Mutating a nanobody against a ProQ/FinO family protein

A phenylalanine on one of the target's helices marks this site, with leucines and a proline nearby and charged residues around the rim. The target is a ProQ/FinO family protein from Aggregatibacter actinomycetemcomitans, and the binder is a 116-residue nanobody. All structures here are computed, and the effect of each mutation is inferred from those models, not measured.

Target sequence: MKKFSQYKNAEALAQARKENRALLEGFFGKVIDYENPKPLKIGFLDDIANEAKRLNLPFTKTFFRKSIKEYTMRINYLKALSKGGARYNIEGEPCGEISELEINNAKDRIAVIRKKKNKNKNC

Starting nanobody: EVQLVESGGGLVQAGGSLRLFCAASGFTVSDYPMAWLRQAPGKRREWVALILTDGITYYADSVKDRFTISRDNAKNTVSLQMNSLKPEDTAIYFCARFAPGGKNLWGQGTQVTVSS

Predicted complex (target, then binder):
């Protein structure tokens, strides 16, 4: 799979990101949902990498590290995290809770994202 | 509306070949990652082959070099050529489209039975 820096333009990169999201939701849709994300269990990266190996999927741990980082940095995920409550395992079952520190960090990151968007006059 | 229909399954002797077809309606197969999965009796469903939007293909180790996934954009179909079939390949084979927003699409499956 090509590195993001190898794509020729922003449109090709956007298509690659869309495809990666489709693959993650396709194979792991019990918990991965880009529109309505669930906060992820602590240690989720190891869990999803081990499950992909068990299924013989053509994805590396590096692919998951990058993909889960991107997923957890998106505003929809941060909104879910900022509400607190449960974290969820690969089967979509409650597994752990969100700490107050994590809730506050999510709110701070949302504020940073919204501040950058306020440069658009269409707020 | 959007639909996947598998066909081409049947009974075949070990060492033989079979070609499965997946007809798509309501969307263009080249716009999405497409896959074949299978489920043998008493076993979990497993992926078999994957074709990405750019045409790059991936295979499970158990079928590599024996199976080929391809698509025909003019007919809007995905196919699976299965060669050197083994009794272990006996399963229901499913075609799948992967899409974001929790809108994965699956066909009903087609039975492949490989006799010794």
């Amino acid at each position: 799979m090509k590195k993001f820096s190898q794509y020729k333009n922003a449109e090709a990169l956007a298509q690659a990101r869309k495809e990666n999201r489709a693959l993650l939701e396709g194979f792991f849709g019990k918990v991965i949902d880009y529109e309505n994300p669930k906060p992820l269990k602590i240690g989720f990266l190891d869990d999803i990498a081990n499950e992909a190996k068990r299924l013989n999927l053509p994805f590396t741990k590096t692919f998951f590290r990058k993909s889960i980082k991107e997923y957890t940095m998106r505003i929809n995920y941060l909104k879910a995290l900022s509400k607190g409550g449960a974290r969820y395992n690969i089967e979509g079952e409650p597994c752990g809770e969100i700490s107050e520190l994590e809730i506050n960090n999510a709110k701070d990151r949302i504020a940073v994202i919204r501040k950058k968007k306020n440069k658009n006059k269409n707020c | 509306e959007v639909q996947l229909v598998e066909s081409g399954g049947g009974l075949v002797q070990a060492g033989g070949s079979l070609r499965l077809f997946c007809a798509a309606s309501g969307f263009t197969v080249s716009d999405y990652p497409m896959a074949w999965l299978r489920q043998a009796p008493g076993k979990r469903r497993e992926w078999v082959a994957l074709i990405l939007t750019d045409g790059i293909t991936y295979y499970a180790d158990s079928v590599k070099d024996r199976f080929t996934i391809s698509r025909d954009n003019a007919k809007n179909t995905v196919s699976l050529q299965m060669n050197s079939l083994k009794p272990e390949d006996t399963a229901i084979y499913f075609c799948a489209r992967f899409a974001p927003g929790g809108k994965n699409l699956w066909g009903q499956g087609t039975q492949v039975t490989v006799s010794s």

Residues are numbered sequentially along each chain, not by an antibody scheme. At the start, the binder's framework W47 and CDR3 F98 both lie against that phenylalanine, target F27. CDR2 meets target E19, L23 and P58, while the CDR3 backbone hydrogen-bonds to target E25. Each step mutates the parent, meaning the best design so far.

Step 1. In terms of binding the target, Y58->E is predicted to make the nanobody inferior to the parent. Both side chains at this CDR2 position rest against target P58, so the contacts alone do not explain the drop. An aromatic ring may cover the proline better in this setting. Y58 stays.

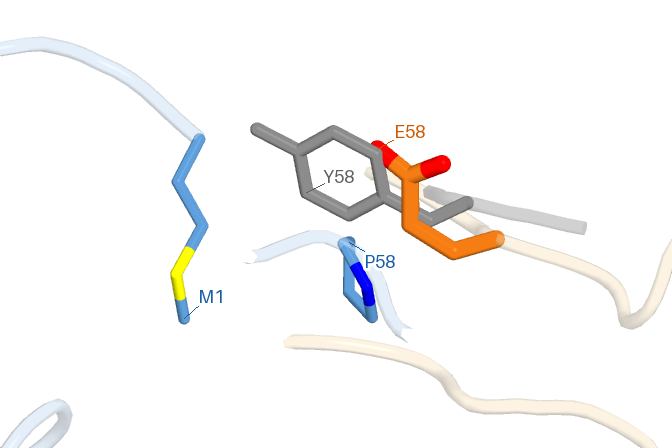
Y58->E near target M1 and P58, with the old side chain in gray, the new one in orange and target residues in blue. Each close-up shows one of several predicted models, with close polar atoms joined by dashes; a bond that most other predictions lack is treated as absent in the text.

Step 2. The CDR3 pair G102->N and N104->T gives a nanobody predicted to bind more tightly than the parent. N102 keeps the backbone hydrogen bond to target E25 and adds a bond to target D33, using an amide that glycine lacks. T104 gives up the asparagine's bond to the E25 backbone and only grazes target G26. The D33 bond is a plausible benefit, but neither mutation is tested alone. Both carry forward.

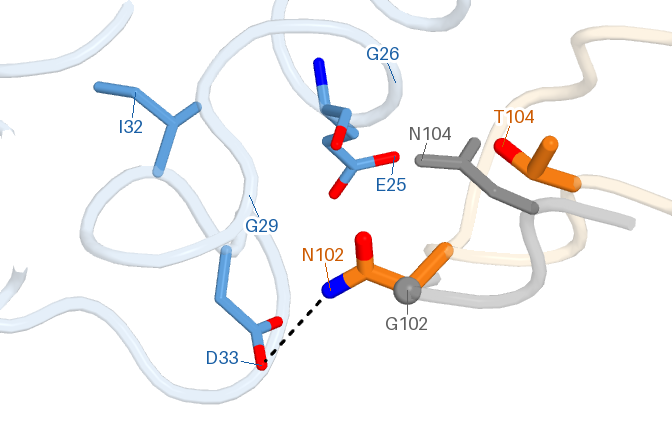
G102->N and N104->T with target E25, G26 and D33.

Step 3. The bottom line on Y58->F with G101->I is poorer predicted binding. F58 still covers target P58 and also touches target M1. In CDR3, I101 keeps the backbone bond to target E25 and lies against target E35, but binder P100 loses target R21. A branched residue may fit this loop less easily than glycine, though the missing tyrosine hydroxyl could also matter. Neither is kept.

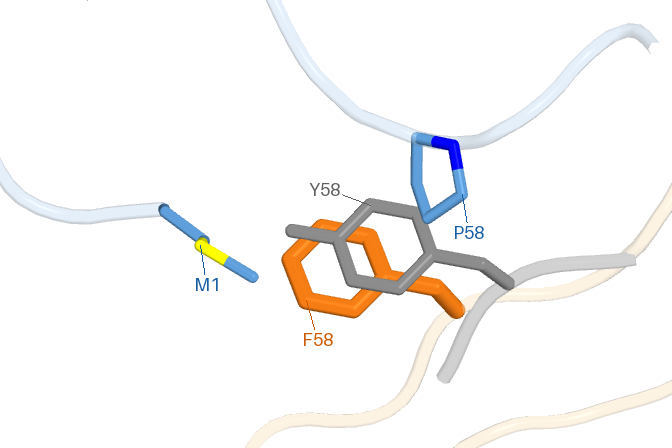
Y58->F beside target M1 and P58.

Step 4. As a variant of the parent, the combination of L50->F, A99->P and G101->N is modelled as a far weaker binder. The pose shifts, and F50 in CDR2 meets target P58 and F59 in place of L23. P99, like the alanine, hardly engages the target, and N101 loses the backbone bond to target E25. Binder F98 leaves target A22, and binder P100 leaves target K18 and R21. These losses suggest a disturbed CDR3, and the variant is dropped.

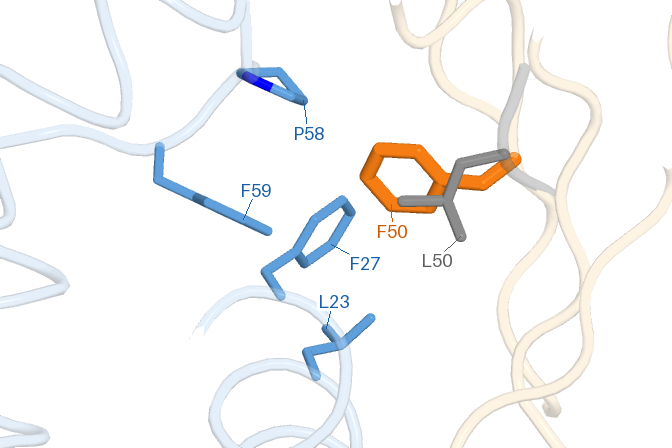
L50->F with target L23, F27, P58 and F59.

Step 5. L50->F alone is predicted to be superior to the parent. Where leucine reaches only target L23, the larger ring spans L23, F27, P58 and F59, apparently filling the hydrophobic patch between helix and loop. In the framework, binder L37 now meets target F27 and binder E46 hydrogen-bonds to target N56. This points to the CDR3 mutations as the trouble in step 4. F50 carries forward.

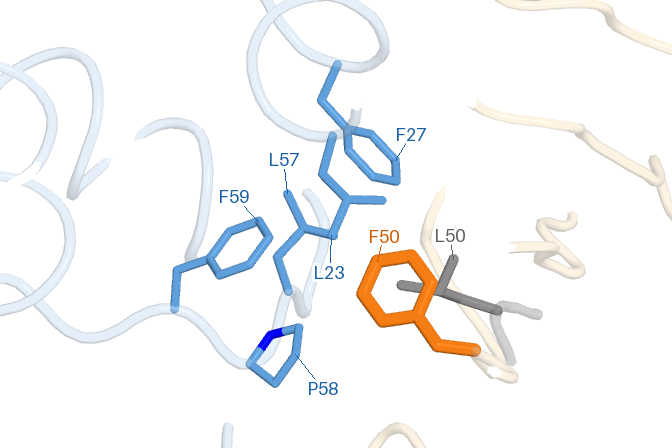
L50->F among target L23, F27, L57, P58 and F59.

Step 6. L52->Y with G101->N is indistinguishable from the parent in predicted binding. In CDR2, L52 only brushes target M1 and E19, whereas Y52 lies against target K2, E19 and L23 and hydrogen-bonds to N20. The bond from binder E46 to target N56 disappears, so gains and losses may cancel. N101 retains the backbone bond to target E25, which makes A99->P the likelier culprit in step 4. The parent stands.

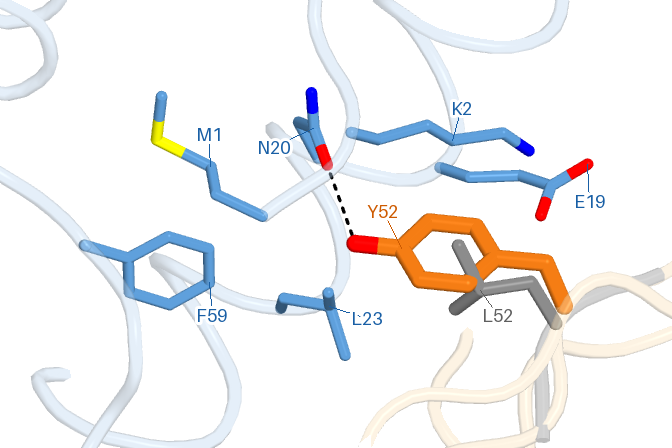
L52->Y with target K2, E19, N20 and L23.

Step 7. For Y58->N, the prediction is much poorer binding. In this parent, Y58 lies against target M1 and hydrogen-bonds to the backbone of target K2. The short asparagine makes no lasting contact, the pose moves, and binder L37, R44 and E46 lose their contacts with target F27, E51 and N56, respectively. Reaching the target from position 58 seems to help hold the nanobody's orientation. Y58 stays.

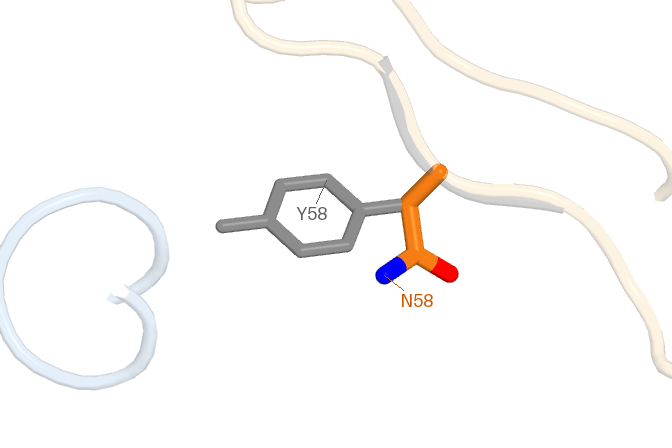
Y58->N with the old binder laid onto the new pose, where no target residue is close enough to be drawn.

Step 8. Y58->E, retried on the current parent, gives a binder predicted to be about equally effective. Glutamate surrenders the contacts with target M1 and K2 and only skims target P58. The contacts do not explain why this is tolerated, though glutamate reaches farther than asparagine. The same mutation lost ground in step 1, so its effect appears to depend on the rest of the binder. It is not adopted here.

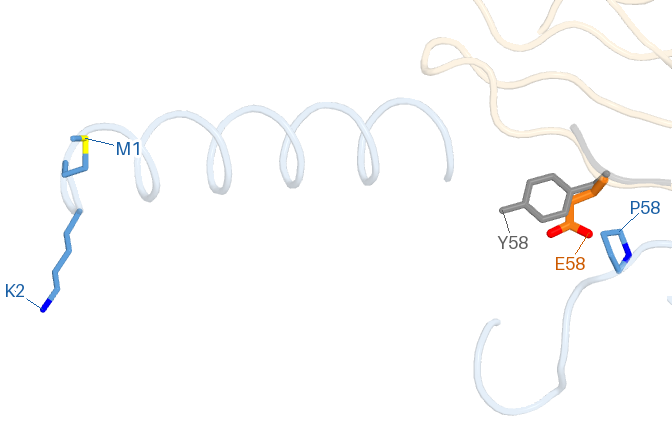
Y58->E with target M1, K2 and P58.

Step 9. Together, L52->Y, Y58->E and P100->V are predicted to make the nanobody bind better than the parent. Y52 and E58 both hydrogen-bond to the backbone of target M1 and lie against that residue. Y52 also covers target K2 and L23, and E58 covers target P58. V100 keeps the proline's contacts with target K18 and A22 and adds R21, offering a small nonpolar surface to the helix. Y52 and E58 each appeared in a neutral variant earlier, so the gain could come from their pairing, from V100 or from both. All three carry forward.

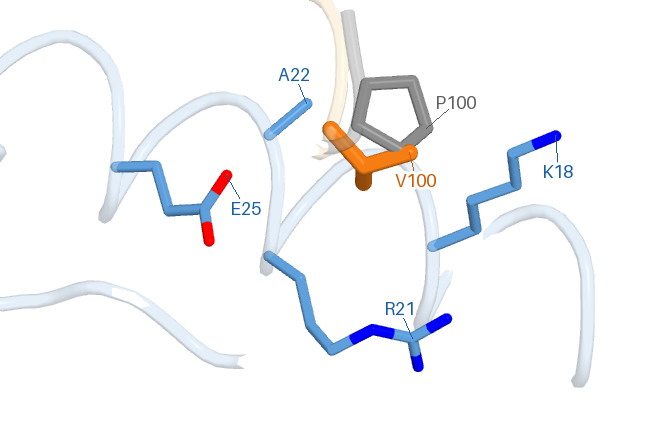
P100->V with target K18, R21, A22 and E25.

Step 10. With T53->H in CDR2, the nanobody is expected to bind about as tightly as the parent. Like threonine, histidine hydrogen-bonds to target E19 through both backbone and side chain. It also reaches target Q15, with no evident benefit. Preserving the E19 bonds may be what matters. T53 stays.

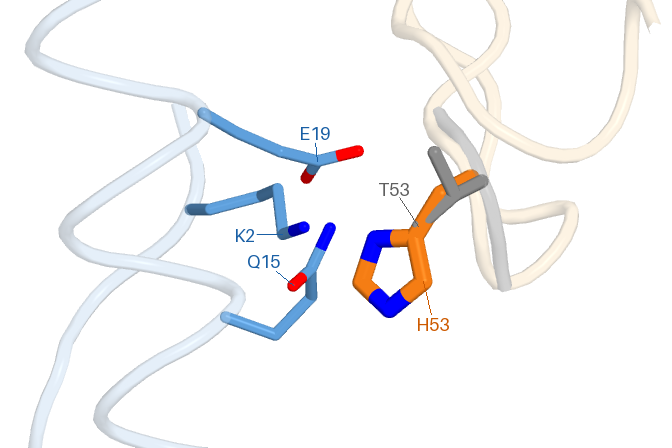
T53->H with target Q15 and E19.

Step 11. The net result of Y52->D, T53->N and E58->D is far poorer predicted binding. D52 loses the tyrosine's contacts and puts a negative charge near target E19. N53 no longer bonds to E19, and the shorter D58 loses target M1 and scarcely reaches target P58. Much of the CDR2 interface goes at once, so the blame cannot be divided. All three are dropped.

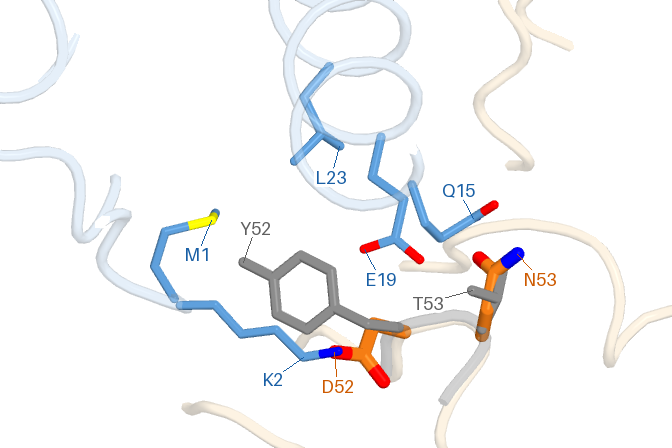
Y52->D and T53->N with target M1, K2, Q15, E19 and L23.

Step 12. Combining F50->L, F98->M and G101->D yields a binder expected to be weaker than the parent. L50 retreats to target L23 alone, undoing the coverage gained in step 5. M98 keeps target L23, G26 and F27 but loses A22. D101 keeps its backbone bond while bringing a negative charge close to target E25 and E35. Each change has a plausible cost, and none is kept.

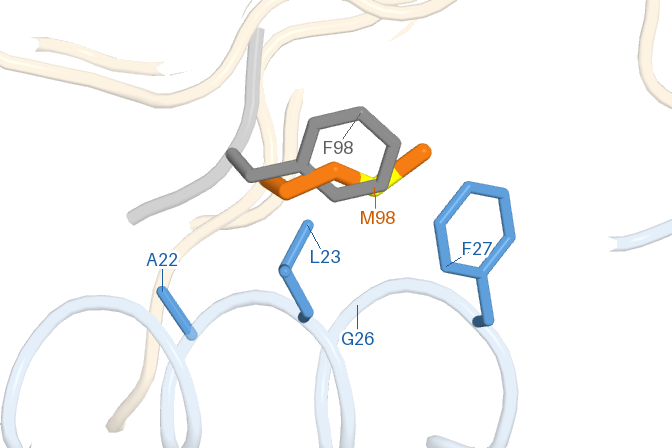
F98->M with target A22, L23, G26 and F27.

Step 13. T53->L with E58->W is predicted to leave the nanobody inferior to the parent. L53 keeps the backbone bond to target E19, but its nonpolar side chain cannot supply the bond that threonine and histidine make. W58 touches target M1 yet loses both the bond to its backbone and the contact with target P58. Bulk seems a poor substitute for these polar contacts, although the two effects are not separated. The parent stands.

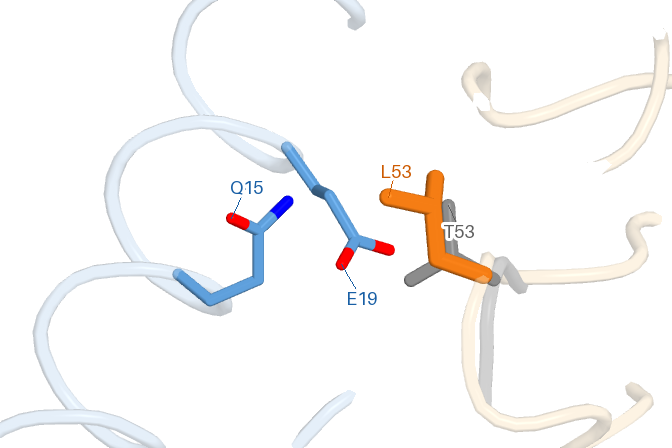
T53->L with target Q15 and E19.

Step 14. The variant with F50->P and Y52->W is predicted to bind far more loosely than the parent. P50 has no stable contact with the hydrophobic patch, and proline may also distort its strand. W52 lies against target E19 and L23 but lets go of M1 and K2. Binder W47 and W106 pick up contacts with target F27, which evidently do not compensate. Both mutations are dropped.

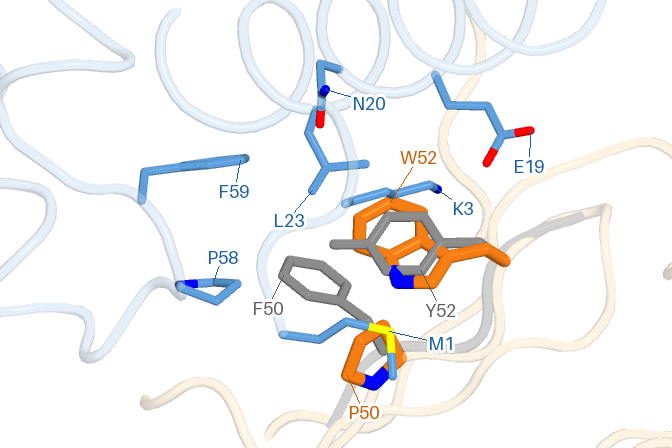
Y52->W and F50->P with target M1, E19, L23, P58 and F59.

Step 15. With Y52->H and A99->N, predicted binding falls steeply. H52 hydrogen-bonds to target E19 but abandons M1, K2 and L23. N99 has as little contact as alanine, yet binder N102 loses its backbone bond to target E25 and binder T104 leaves target G26. As in step 4, changing position 99 coincides with losses along CDR3, hinting that alanine supports the loop's shape. Neither is kept.

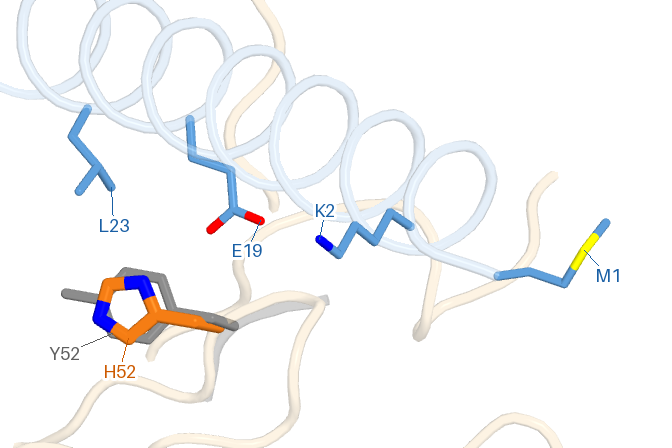
Y52->H with target M1, K2, E19 and L23.

Step 16. The CDR3 variant with F98->L, G101->S and T104->L is modelled as a much weaker binder. L98, like methionine before it, misses target A22. S101 keeps its backbone bond to target E25, and L104 adds target F27 to the contact with G26. However, binder V100 loses target K18 and binder N102 loses its backbone bond to E25. The loop appears less well seated, with no single mutation clearly responsible. The parent stands.

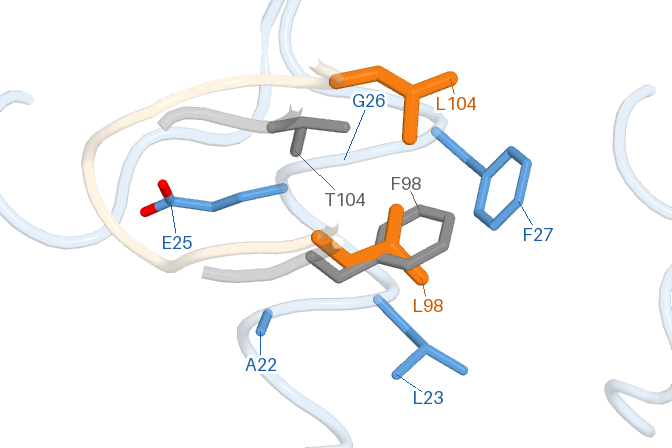
F98->L and T104->L with target A22, L23, E25, G26 and F27.

Step 17. Y52->D alone is predicted to bind less well than the parent. Aspartate forms a salt bridge with target K2 but loses target M1 and L23 and sits near the like charge of target E19. Binder T53 also loses its backbone bond to E19. The salt bridge apparently cannot replace the ring and its hydroxyl. The drop is smaller than in step 11, suggesting that the other mutations there added to the damage. Y52 stays.

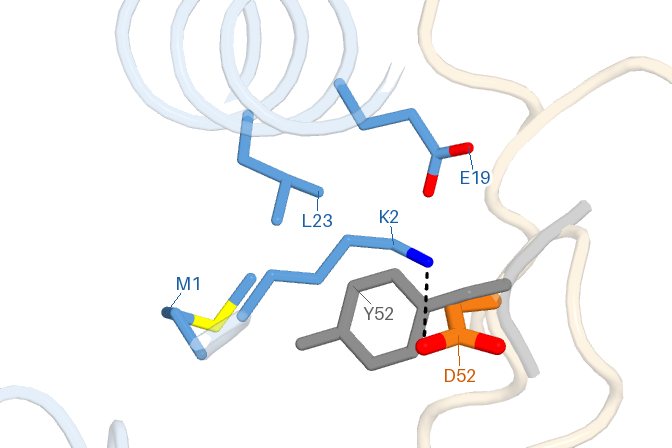
Y52->D with target M1, K2, E19 and L23.

The best design is the one from step 9, carrying L50->F, L52->Y, Y58->E, P100->V, G102->N and N104->T. Its interface is modelled with confidence, and it is predicted to bind far better than the starting nanobody.

Final nanobody: EVQLVESGGGLVQAGGSLRLFCAASGFTVSDYPMAWLRQAPGKRREWVAFIYTDGITEYADSVKDRFTISRDNAKNTVSLQMNSLKPEDTAIYFCARFAVGNKTLWGQGTQVTVSS

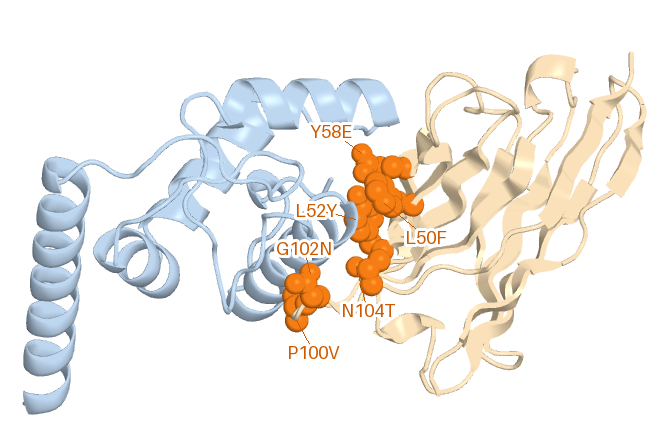
The whole final complex, with the target in pale blue, the binder in pale orange and the side chains that differ from the start as orange spheres.

The predictions favor aromatic coverage of the hydrophobic patch formed by target L23, F27, P58 and F59. Phenylalanine at binder position 50 has the clearest support, since it helps on its own. Binder F98 covers the adjoining helix face from A22 to F27, though its replacements are only tested alongside other mutations. In the framework, L37 meets target F27, W47 lies along target L55 to P58, and R44 forms a salt bridge with target E51.

At the rim, the models favor side chains with reach and hydrogen-bonding ability. Binder Y52 and E58 together hold target M1, and D54 pairs with target K2. Position 53 accepts threonine or histidine, both of which bond to target E19. In CDR3, the favored loop has A99, a small nonpolar V100 against the helix and T104 against target G26, with G101 and N102 presenting their backbone to target E25.

The predictions argue against shrinking position 50, placing short side chains at 58, or putting acidic residues at 52 and, less certainly, 101, where they face target glutamates. Position 99 also calls for caution: it hardly touches the target, yet both variants that change it are predicted to bind far worse.